Side-chain recognition between a minibinder and a helix-turn-helix protein

The target, a helix-turn-helix protein or one domain of it: MPHSAMRSTFERIVINQFTPLHCAQAREMLGWSLDCLSEQSGVSVPAIERFEAKEPVRDVTRLALAYSLEAQGLVFFPGFSPGRGGNVRGTTPDPMGREDFALIE

The starting binder, 94 residues long: QTLKEAINLTFDEIKDIIKDLEEEEEGEDLEKAKEKVLKIAEELQEDFLKGELTEDSIDEAKDIGEKLTKGNSSLNELIEFLVTFLLNYLKIFQ

Predicted complex (target, then binder):
């Protein structure tokens, strides 16, 4: 129970703070195409396009996007463009640990 | 103040998880550790709201928290999350 509830809380914080606009801005900052983000995150290009258009995606899909972008040193706070974190990566839990990991769109 | 609201919400969610933490081998030591870790989180939140949060205060809280949570991986993970979150905040908005 505590491990599962803790992960849910960490994930909810990211889901509330990582936005569709952040995703598009992060790609621009990194010089990444949709294909590149797709390869790095495991998320399909159509799903990335749906997320950036503010259309529903699975939580695991959204977390995979945040996680892969955080691996490049970006962190996300609401109302601001993606920032460069310190020597510490962002706080998104690794989506590979989720039961629904295979459902990444 | 969307940023300030998001950070306060993050503090509140972490404090709620600390309060609700239960382990199979619960004991008197767990409840004492939870109280002390909760105090650390409350003090960091107060520093944030006063504009007095610093990298040194976060590092100190991390060191104290690690000593208080020796042998409890869940409390350690909660402290690590909060510390990482706040260090990222300071790096971007210092």
């Amino acid at each position: 129970m505590p491990h599962s509830a803790m992960r849910s809380t960490f994930e909810r914080i990211v889901i509330n703070q990582f936005t569709p606009l952040h995703c598009a801005q992060a790609r621009e900052m990194l010089g990444w195409s949709l294909d590149c983000l797709s390869e790095q995150s495991g998320v399909s290009v159509p799903a990335i396009e749906r997320f950036e258009a503010k259309e529903p995606v699975r939580d695991v899909t959204r977390l995979a996007l945040a996680y892969s972008l955080e691996a490049q040193g970006l962190v996300f706070f609401p109302g601001f463009s993606p920032g460069r974190g310190g020597n510490v990566r962002g706080t998104t839990p690794d989506p590979m640990g989720r039961e629904d990991f295979a459902l990444i769109e | 103040q969307t940023l300030k609201e998001a950070i306060n919400l993050t503090f509140d969610e972490i404090k709620d998880i600390i309060k609700d933490l239960e382990e199979e081998e619960e004991g008197e030591d767990l409840e004492k550790a939870k109280e002390k870790v909760l105090k650390i989180a409350e003090e960091l939140q107060e520093d944030f709201l006063k504009g007095e949060l610093t990298e040194d205060s976060i590092d100190e809280a991390k060191d104290i928290g690690e000593k208080l949570t020796k042998g409890n991986s869940s409390l350690n993970e909660l402290i690590e999350f909060l510390v990482t979150f706040l260090l990222n905040y300071l790096k971007i908005f210092q």

The site on the target has a helical part, including M6, T9, F10, R12, I13 and Q17, and a loop part, including V75, F77, P78, F80 and the stretch from G83 to T91. The binder meets both with its helices 1 and 4. Every structure and binding verdict here comes from computation, not experiment.

Each trial alters the best design so far, called the incumbent. Its substitutions are carried forward only if the variant is favored over that design.

Trial 1. I17V, E22M and N88D together are strongly disfavored by the calculation. Binder V17, in helix 1, keeps target M6 and T9 but loses A5, while loop position 22 makes no lasting contact. In helix 4, D88 stays against target V75 and adds hydrogen bonds to target N87 and the G86 backbone. These contacts do not explain the loss, and no single substitution can be blamed.

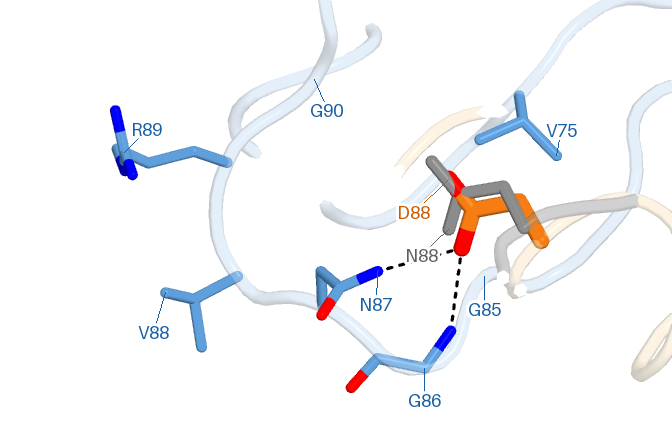
N88D, with the old side chain gray, the new one orange, and target residues including V75, G86 and N87 blue. Each close-up shows one of several predicted models, with close polar atoms joined by dashes; the text follows the consensus of the predictions, so the two can differ.

Trial 2. T10Y, in helix 1, is predicted to diminish binding sharply. Threonine touches target I13 and hydrogen-bonds to target Q17; tyrosine reaches target F10 but gives up that bond. Binder E77 and L78 also lose target F10, suggesting that the ring intrudes on surface used by helix 4.

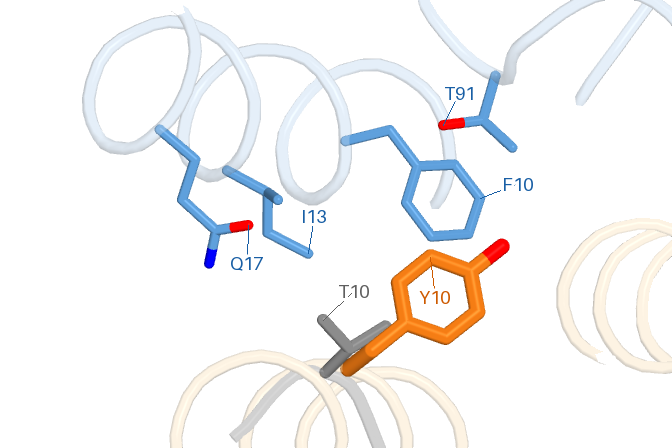
T10Y beside target F10, I13 and Q17.

Trial 3. The calculation disfavors the helix 4 combination S74M, F85L and I92T. Methionine leaves target M6 for P2 and H3, leucine loses target Q17, and threonine loses target V75 and G83. The bond from binder T10 to target Q17 also disappears. Thinner coverage of the site is a plausible cause, though the effects cannot be separated.

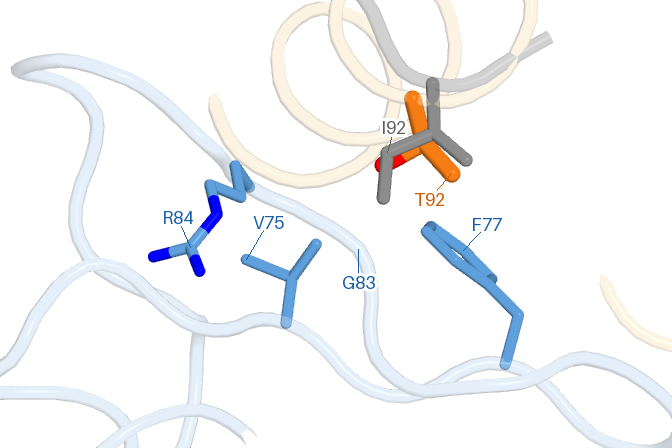
I92T with target V75, F77 and G83.

Trial 4. F81V is heavily disfavored. In helix 4, the phenylalanine spans target F10, I13 and T91, joining the helical and loop parts of the site. Valine touches only target M6 and F10, and appears too short to form that bridge.

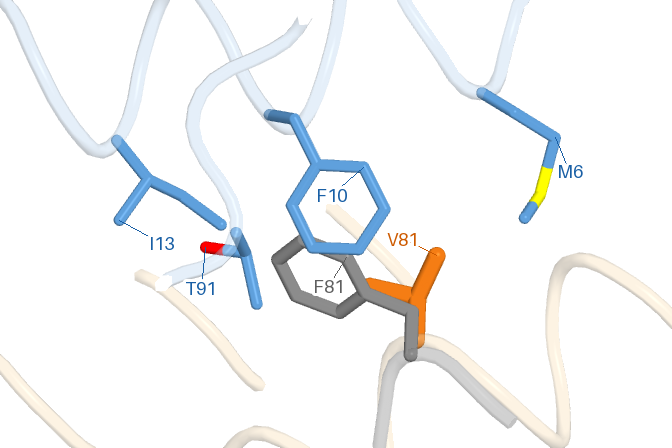
F81V among target M6, F10, I13 and T91.

Trial 5. With E13F, predicted binding falls steeply. This helix 1 glutamate forms a salt bridge with target R12, whereas phenylalanine lies against target T9, R12 and I13. The added packing seems a poor exchange for a complementary charge.

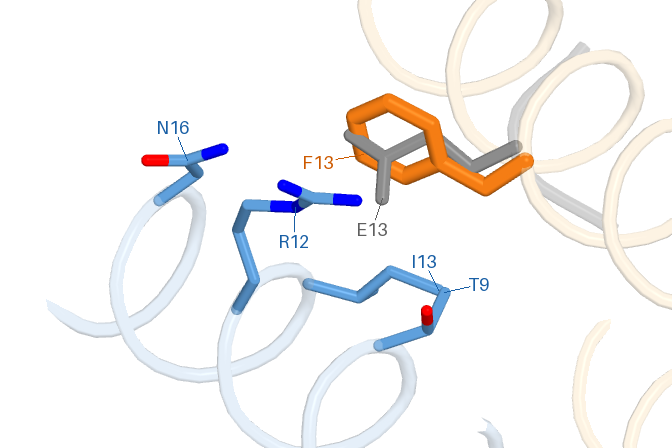
E13F facing target T9, R12 and I13.

Trial 6. L78E is predicted to diminish binding greatly. The helix 4 leucine rests on target M6 and F10, and the variant yields no reliable model of the complex. A likely reason is the cost of stripping water from a carboxylate to set it against nonpolar side chains.

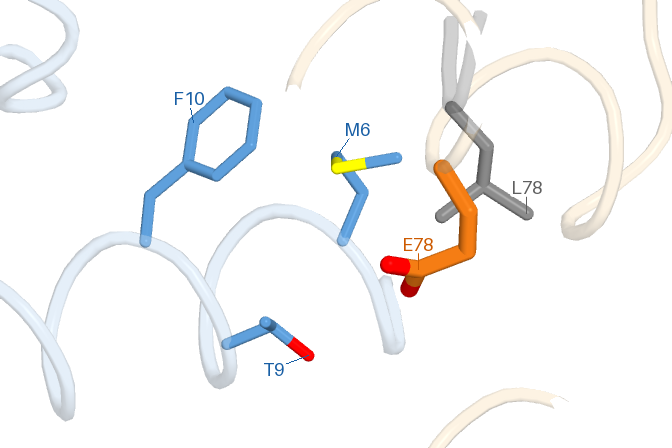
L78E with target M6, T9 and F10.

Trial 7. F85Y is favored by the calculation and gives a new incumbent. The helix 4 ring still lies against target Q17 and F77, and its added hydroxyl hydrogen-bonds to that glutamine. The gain probably comes from satisfying a polar partner without giving up aromatic packing.

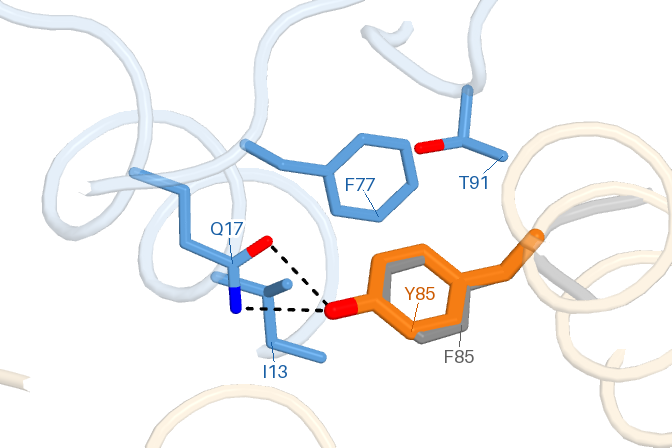
F85Y beside target Q17 and F77.

Trial 8. D20E leaves predicted binding about the same. Neither acid engages the target steadily from this helix 1 position, and a lost contact between binder I17 and target T9 has no evident cost.

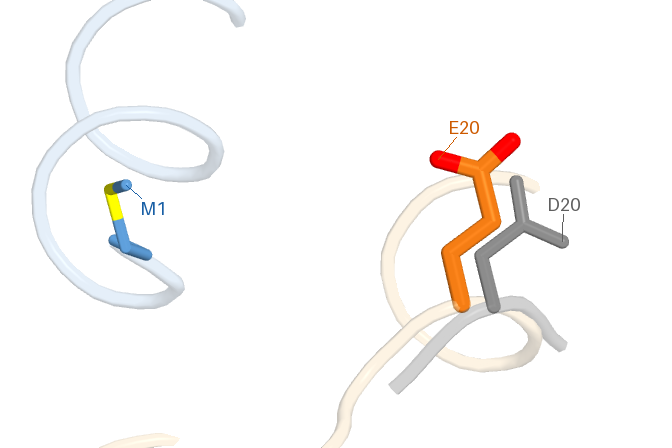
D20E with target M1.

Trial 9. The calculation is essentially indifferent to S74D. Aspartate keeps the serine's contact with target M6 and adds a hydrogen bond to target H3. A bond so near the target's N-terminus may be worth little more than the bonds to water it replaces.

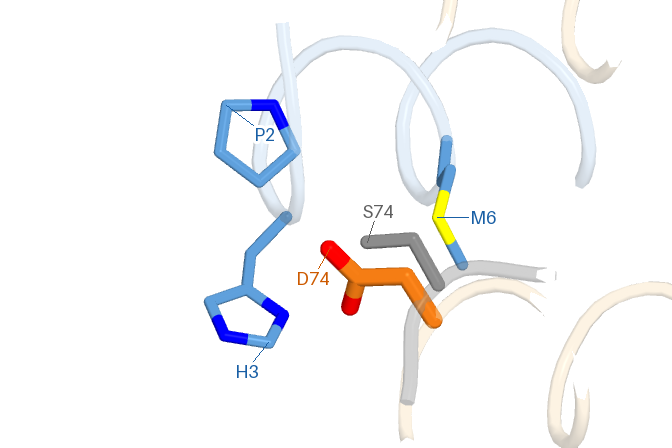
S74D near target P2, H3 and M6.

Trial 10. Q1S, Y85V and K91R are jointly predicted to diminish binding. Binder position 1 loses only glancing contacts, and position 91 in helix 4 moves from target G85 and G86 to V88. Valine at 85 merely grazes target F77, and target Q17 loses its hydrogen bonds to binder positions 85 and 10. Removal of the tyrosine is a reasonable suspect, but is not tested alone.

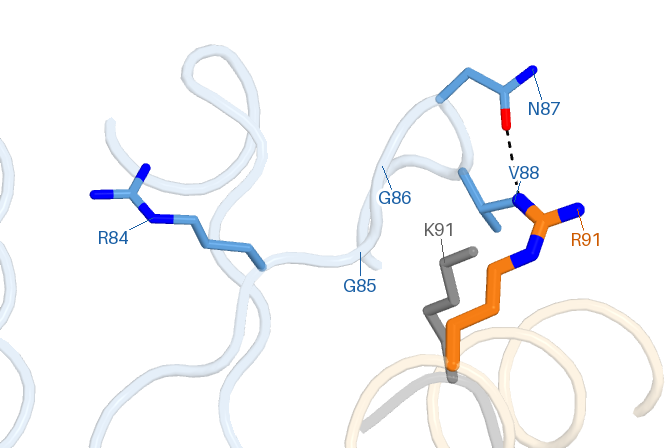
K91R along the target loop from R84 to V88.

Trial 11. E77Q is about neutral in the calculation. Both side chains touch target M6 from helix 4, and binder N88 picks up target F77. The negative charge at position 77 therefore appears dispensable.

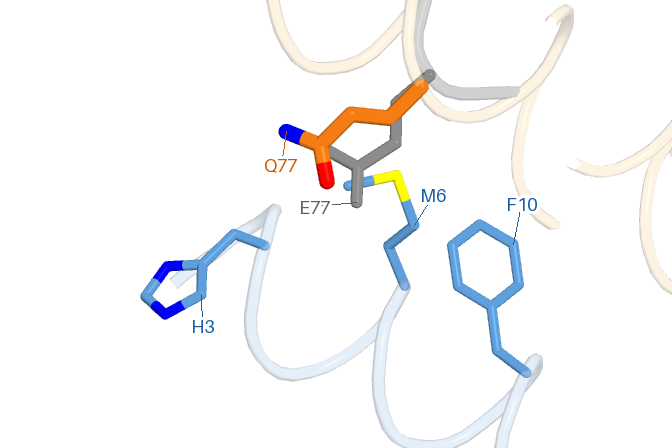
E77Q with target H3, M6 and F10.

Trial 12. The combination Q1V, I17Y and N88T is strongly disfavored. In the incumbent, Q1 brushes target N16 and P78, I17 meets target T9, and N88 touches target V75 while hydrogen-bonding to the target's R89 backbone. The variant cannot be placed with confidence, so crowding at 17 and loss of the bond at 88 remain conjectures.

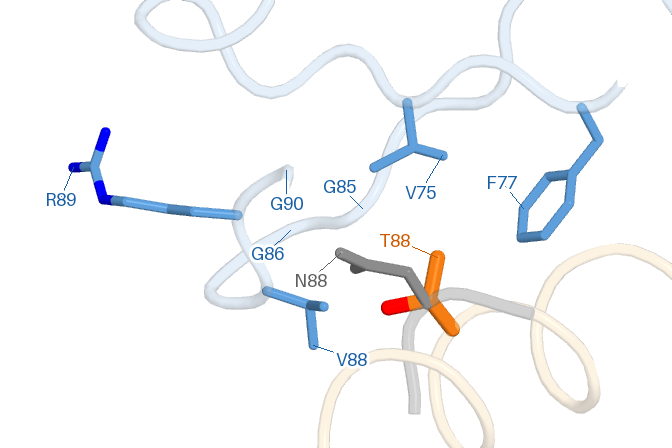
N88T with target V75, F77 and R89.

Trial 13. N88V is predicted to diminish binding severely. The valine touches target V75, F77 and V88, but its side chain cannot hydrogen-bond to the target's R89 backbone. Binder I92 also trades target F77 for R84. This loop seems better served by an amide that pairs with its main chain than by extra nonpolar contact.

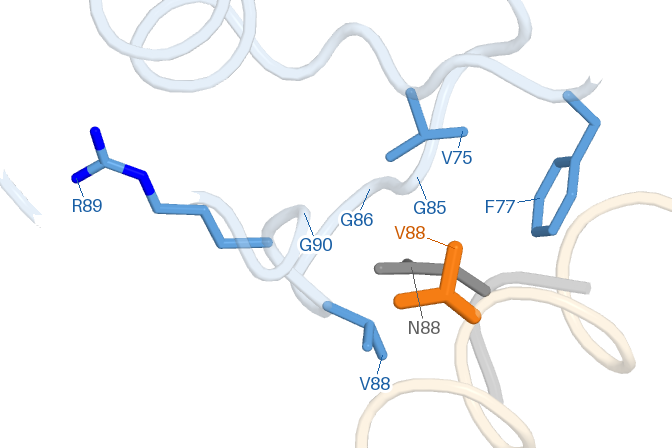
N88V among target V75, F77, V88 and R89.

Trial 14. F81V, now in a binder carrying Y85, is strongly disfavored again. Valine contacts target M6, T9 and F10 but gives up I13 and T91, and binder T84 also loses target T91. The tyrosine apparently cannot compensate for the missing bridge.

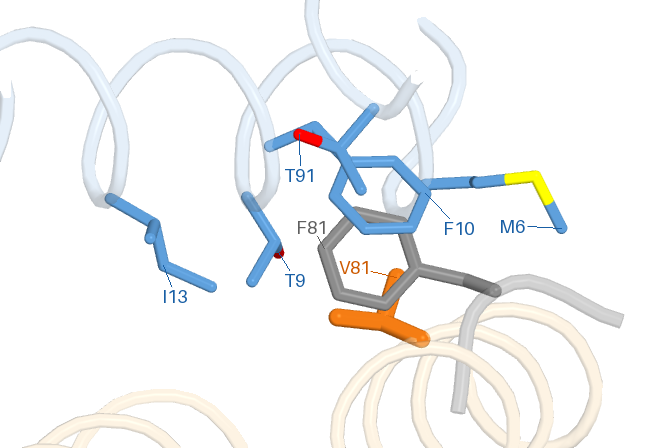
F81V with target M6, T9, F10, I13 and T91.

Trial 15. The calculation disfavors E77F. Where glutamate lies against target M6, the ring meets target M1 and P2. Chain ends are often mobile, so this one may offer poor support for a bulky hydrophobic group.

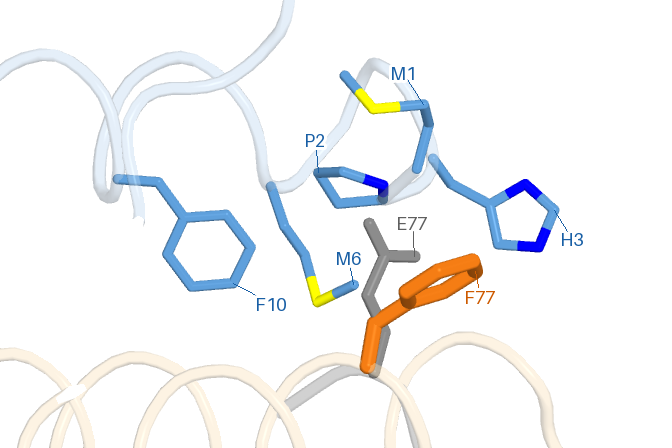
E77F near target M1, P2 and M6.

Trial 16. I17V is predicted to boost binding and joins the incumbent. Isoleucine here touches only target T9, while valine also meets target M6, perhaps because the smaller side chain fits more closely. This points toward E22M or N88D as the liability in trial 1, although that binder lacked Y85.

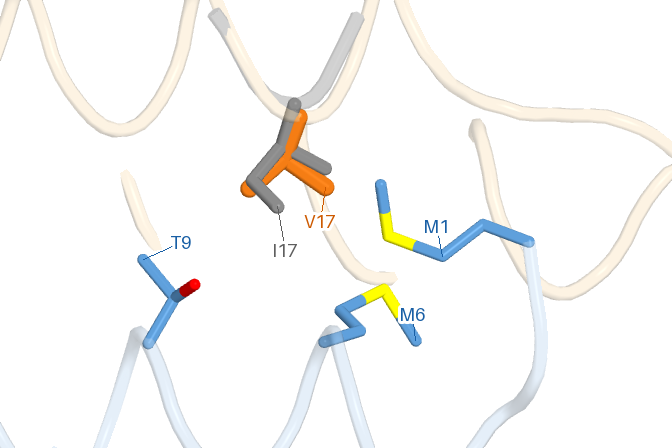
I17V beside target M6 and T9.

Trial 17. V17S, K91D and F93I are favored together, and all are carried forward. Serine replaces packing against target M6 and T9 with a hydrogen bond to T9. In helix 4, D91 moves from target G85 and G86 to V88, and I93 keeps target F80 but releases F77. Binder A6 gains packing and a backbone hydrogen bond with target Q17, and binder E13 reaches target I13. Helix 1 may be better seated, but the credit belongs to the set.

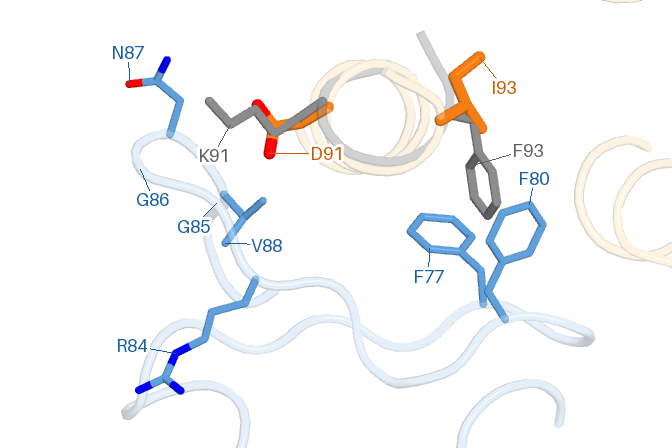
K91D and F93I with target F77, F80, G85, G86 and V88.

Trial 18. I92V makes no appreciable difference to predicted binding. Valine retains target F77 and F80 but loses G83, while binder I7 gains target F77. The aromatic partners seem to matter most here, and either side chain reaches them.

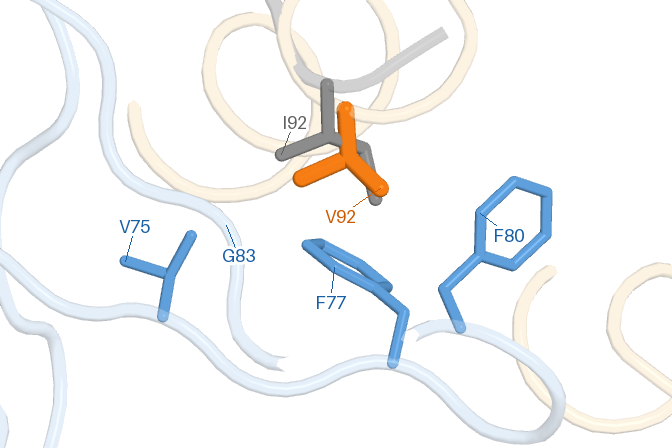
I92V beside target F77, F80 and G83.

Trial 19. E77F, applied to the current incumbent, is predicted to diminish binding. The ring keeps the glutamate's present contact with target F10 and adds M1 and P2. Farther along helix 4, T84 loses target T91 and N88 loses its bond to the target's R89 backbone. These losses may outweigh the contacts gained.

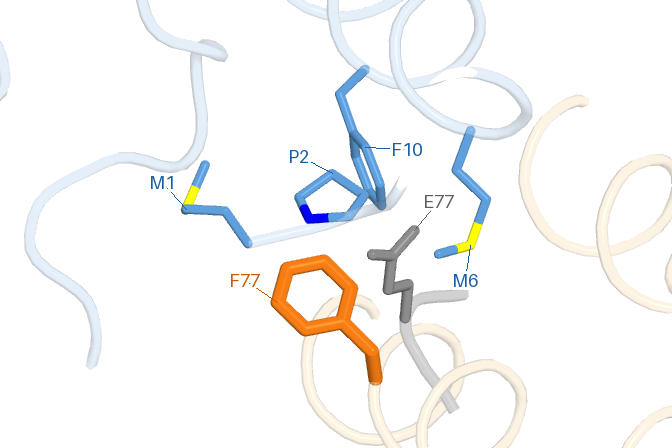
E77F with target M1, P2, M6 and F10.

The best design is that of trial 17, which differs from the start by I17S, F85Y, K91D and F93I. The calculation strongly favors it over the starting binder and models its interface with confidence.

Its sequence: QTLKEAINLTFDEIKDSIKDLEEEEEGEDLEKAKEKVLKIAEELQEDFLKGELTEDSIDEAKDIGEKLTKGNSSLNELIEFLVTYLLNYLDIIQ

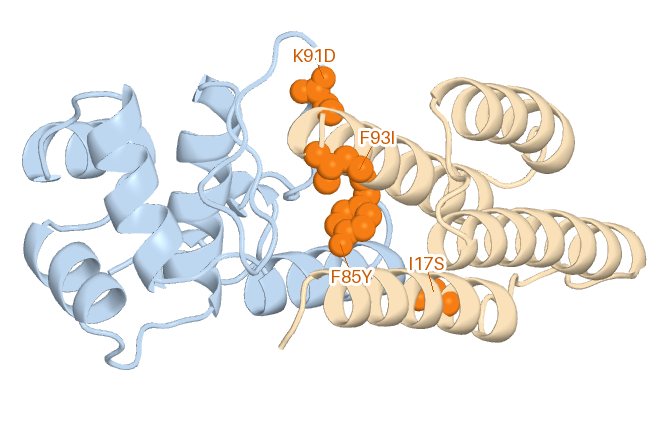
The final complex, with the target pale blue, the binder pale orange, and side chains that differ from the start as orange spheres.

The predictions favor a binder with a nonpolar center and well-placed polar groups around it. On helix 4, this means a leucine at 78 against target M6 and F10, a phenylalanine at 81 spanning target F10, I13 and T91, and a tyrosine at 85 that meets target F77 while bonding to Q17. The preferred polar partners are binder T10 for target Q17, binder E13 for target R12, and binder N88 for the target's R89 backbone. Binder position 17 does well with a small side chain, either valine or, in company with D91 and I93, serine. The binder also tolerates aspartate at 74, glutamine at 77 and valine at 92.

The calculation disfavors an acid at binder position 78, a shortened side chain at 81, an aromatic ring at 10, 13 or 77, and valine at 88. At positions 10, 13 and 88 alike, trading a hydrogen bond or salt bridge for more nonpolar contact is predicted to diminish binding greatly.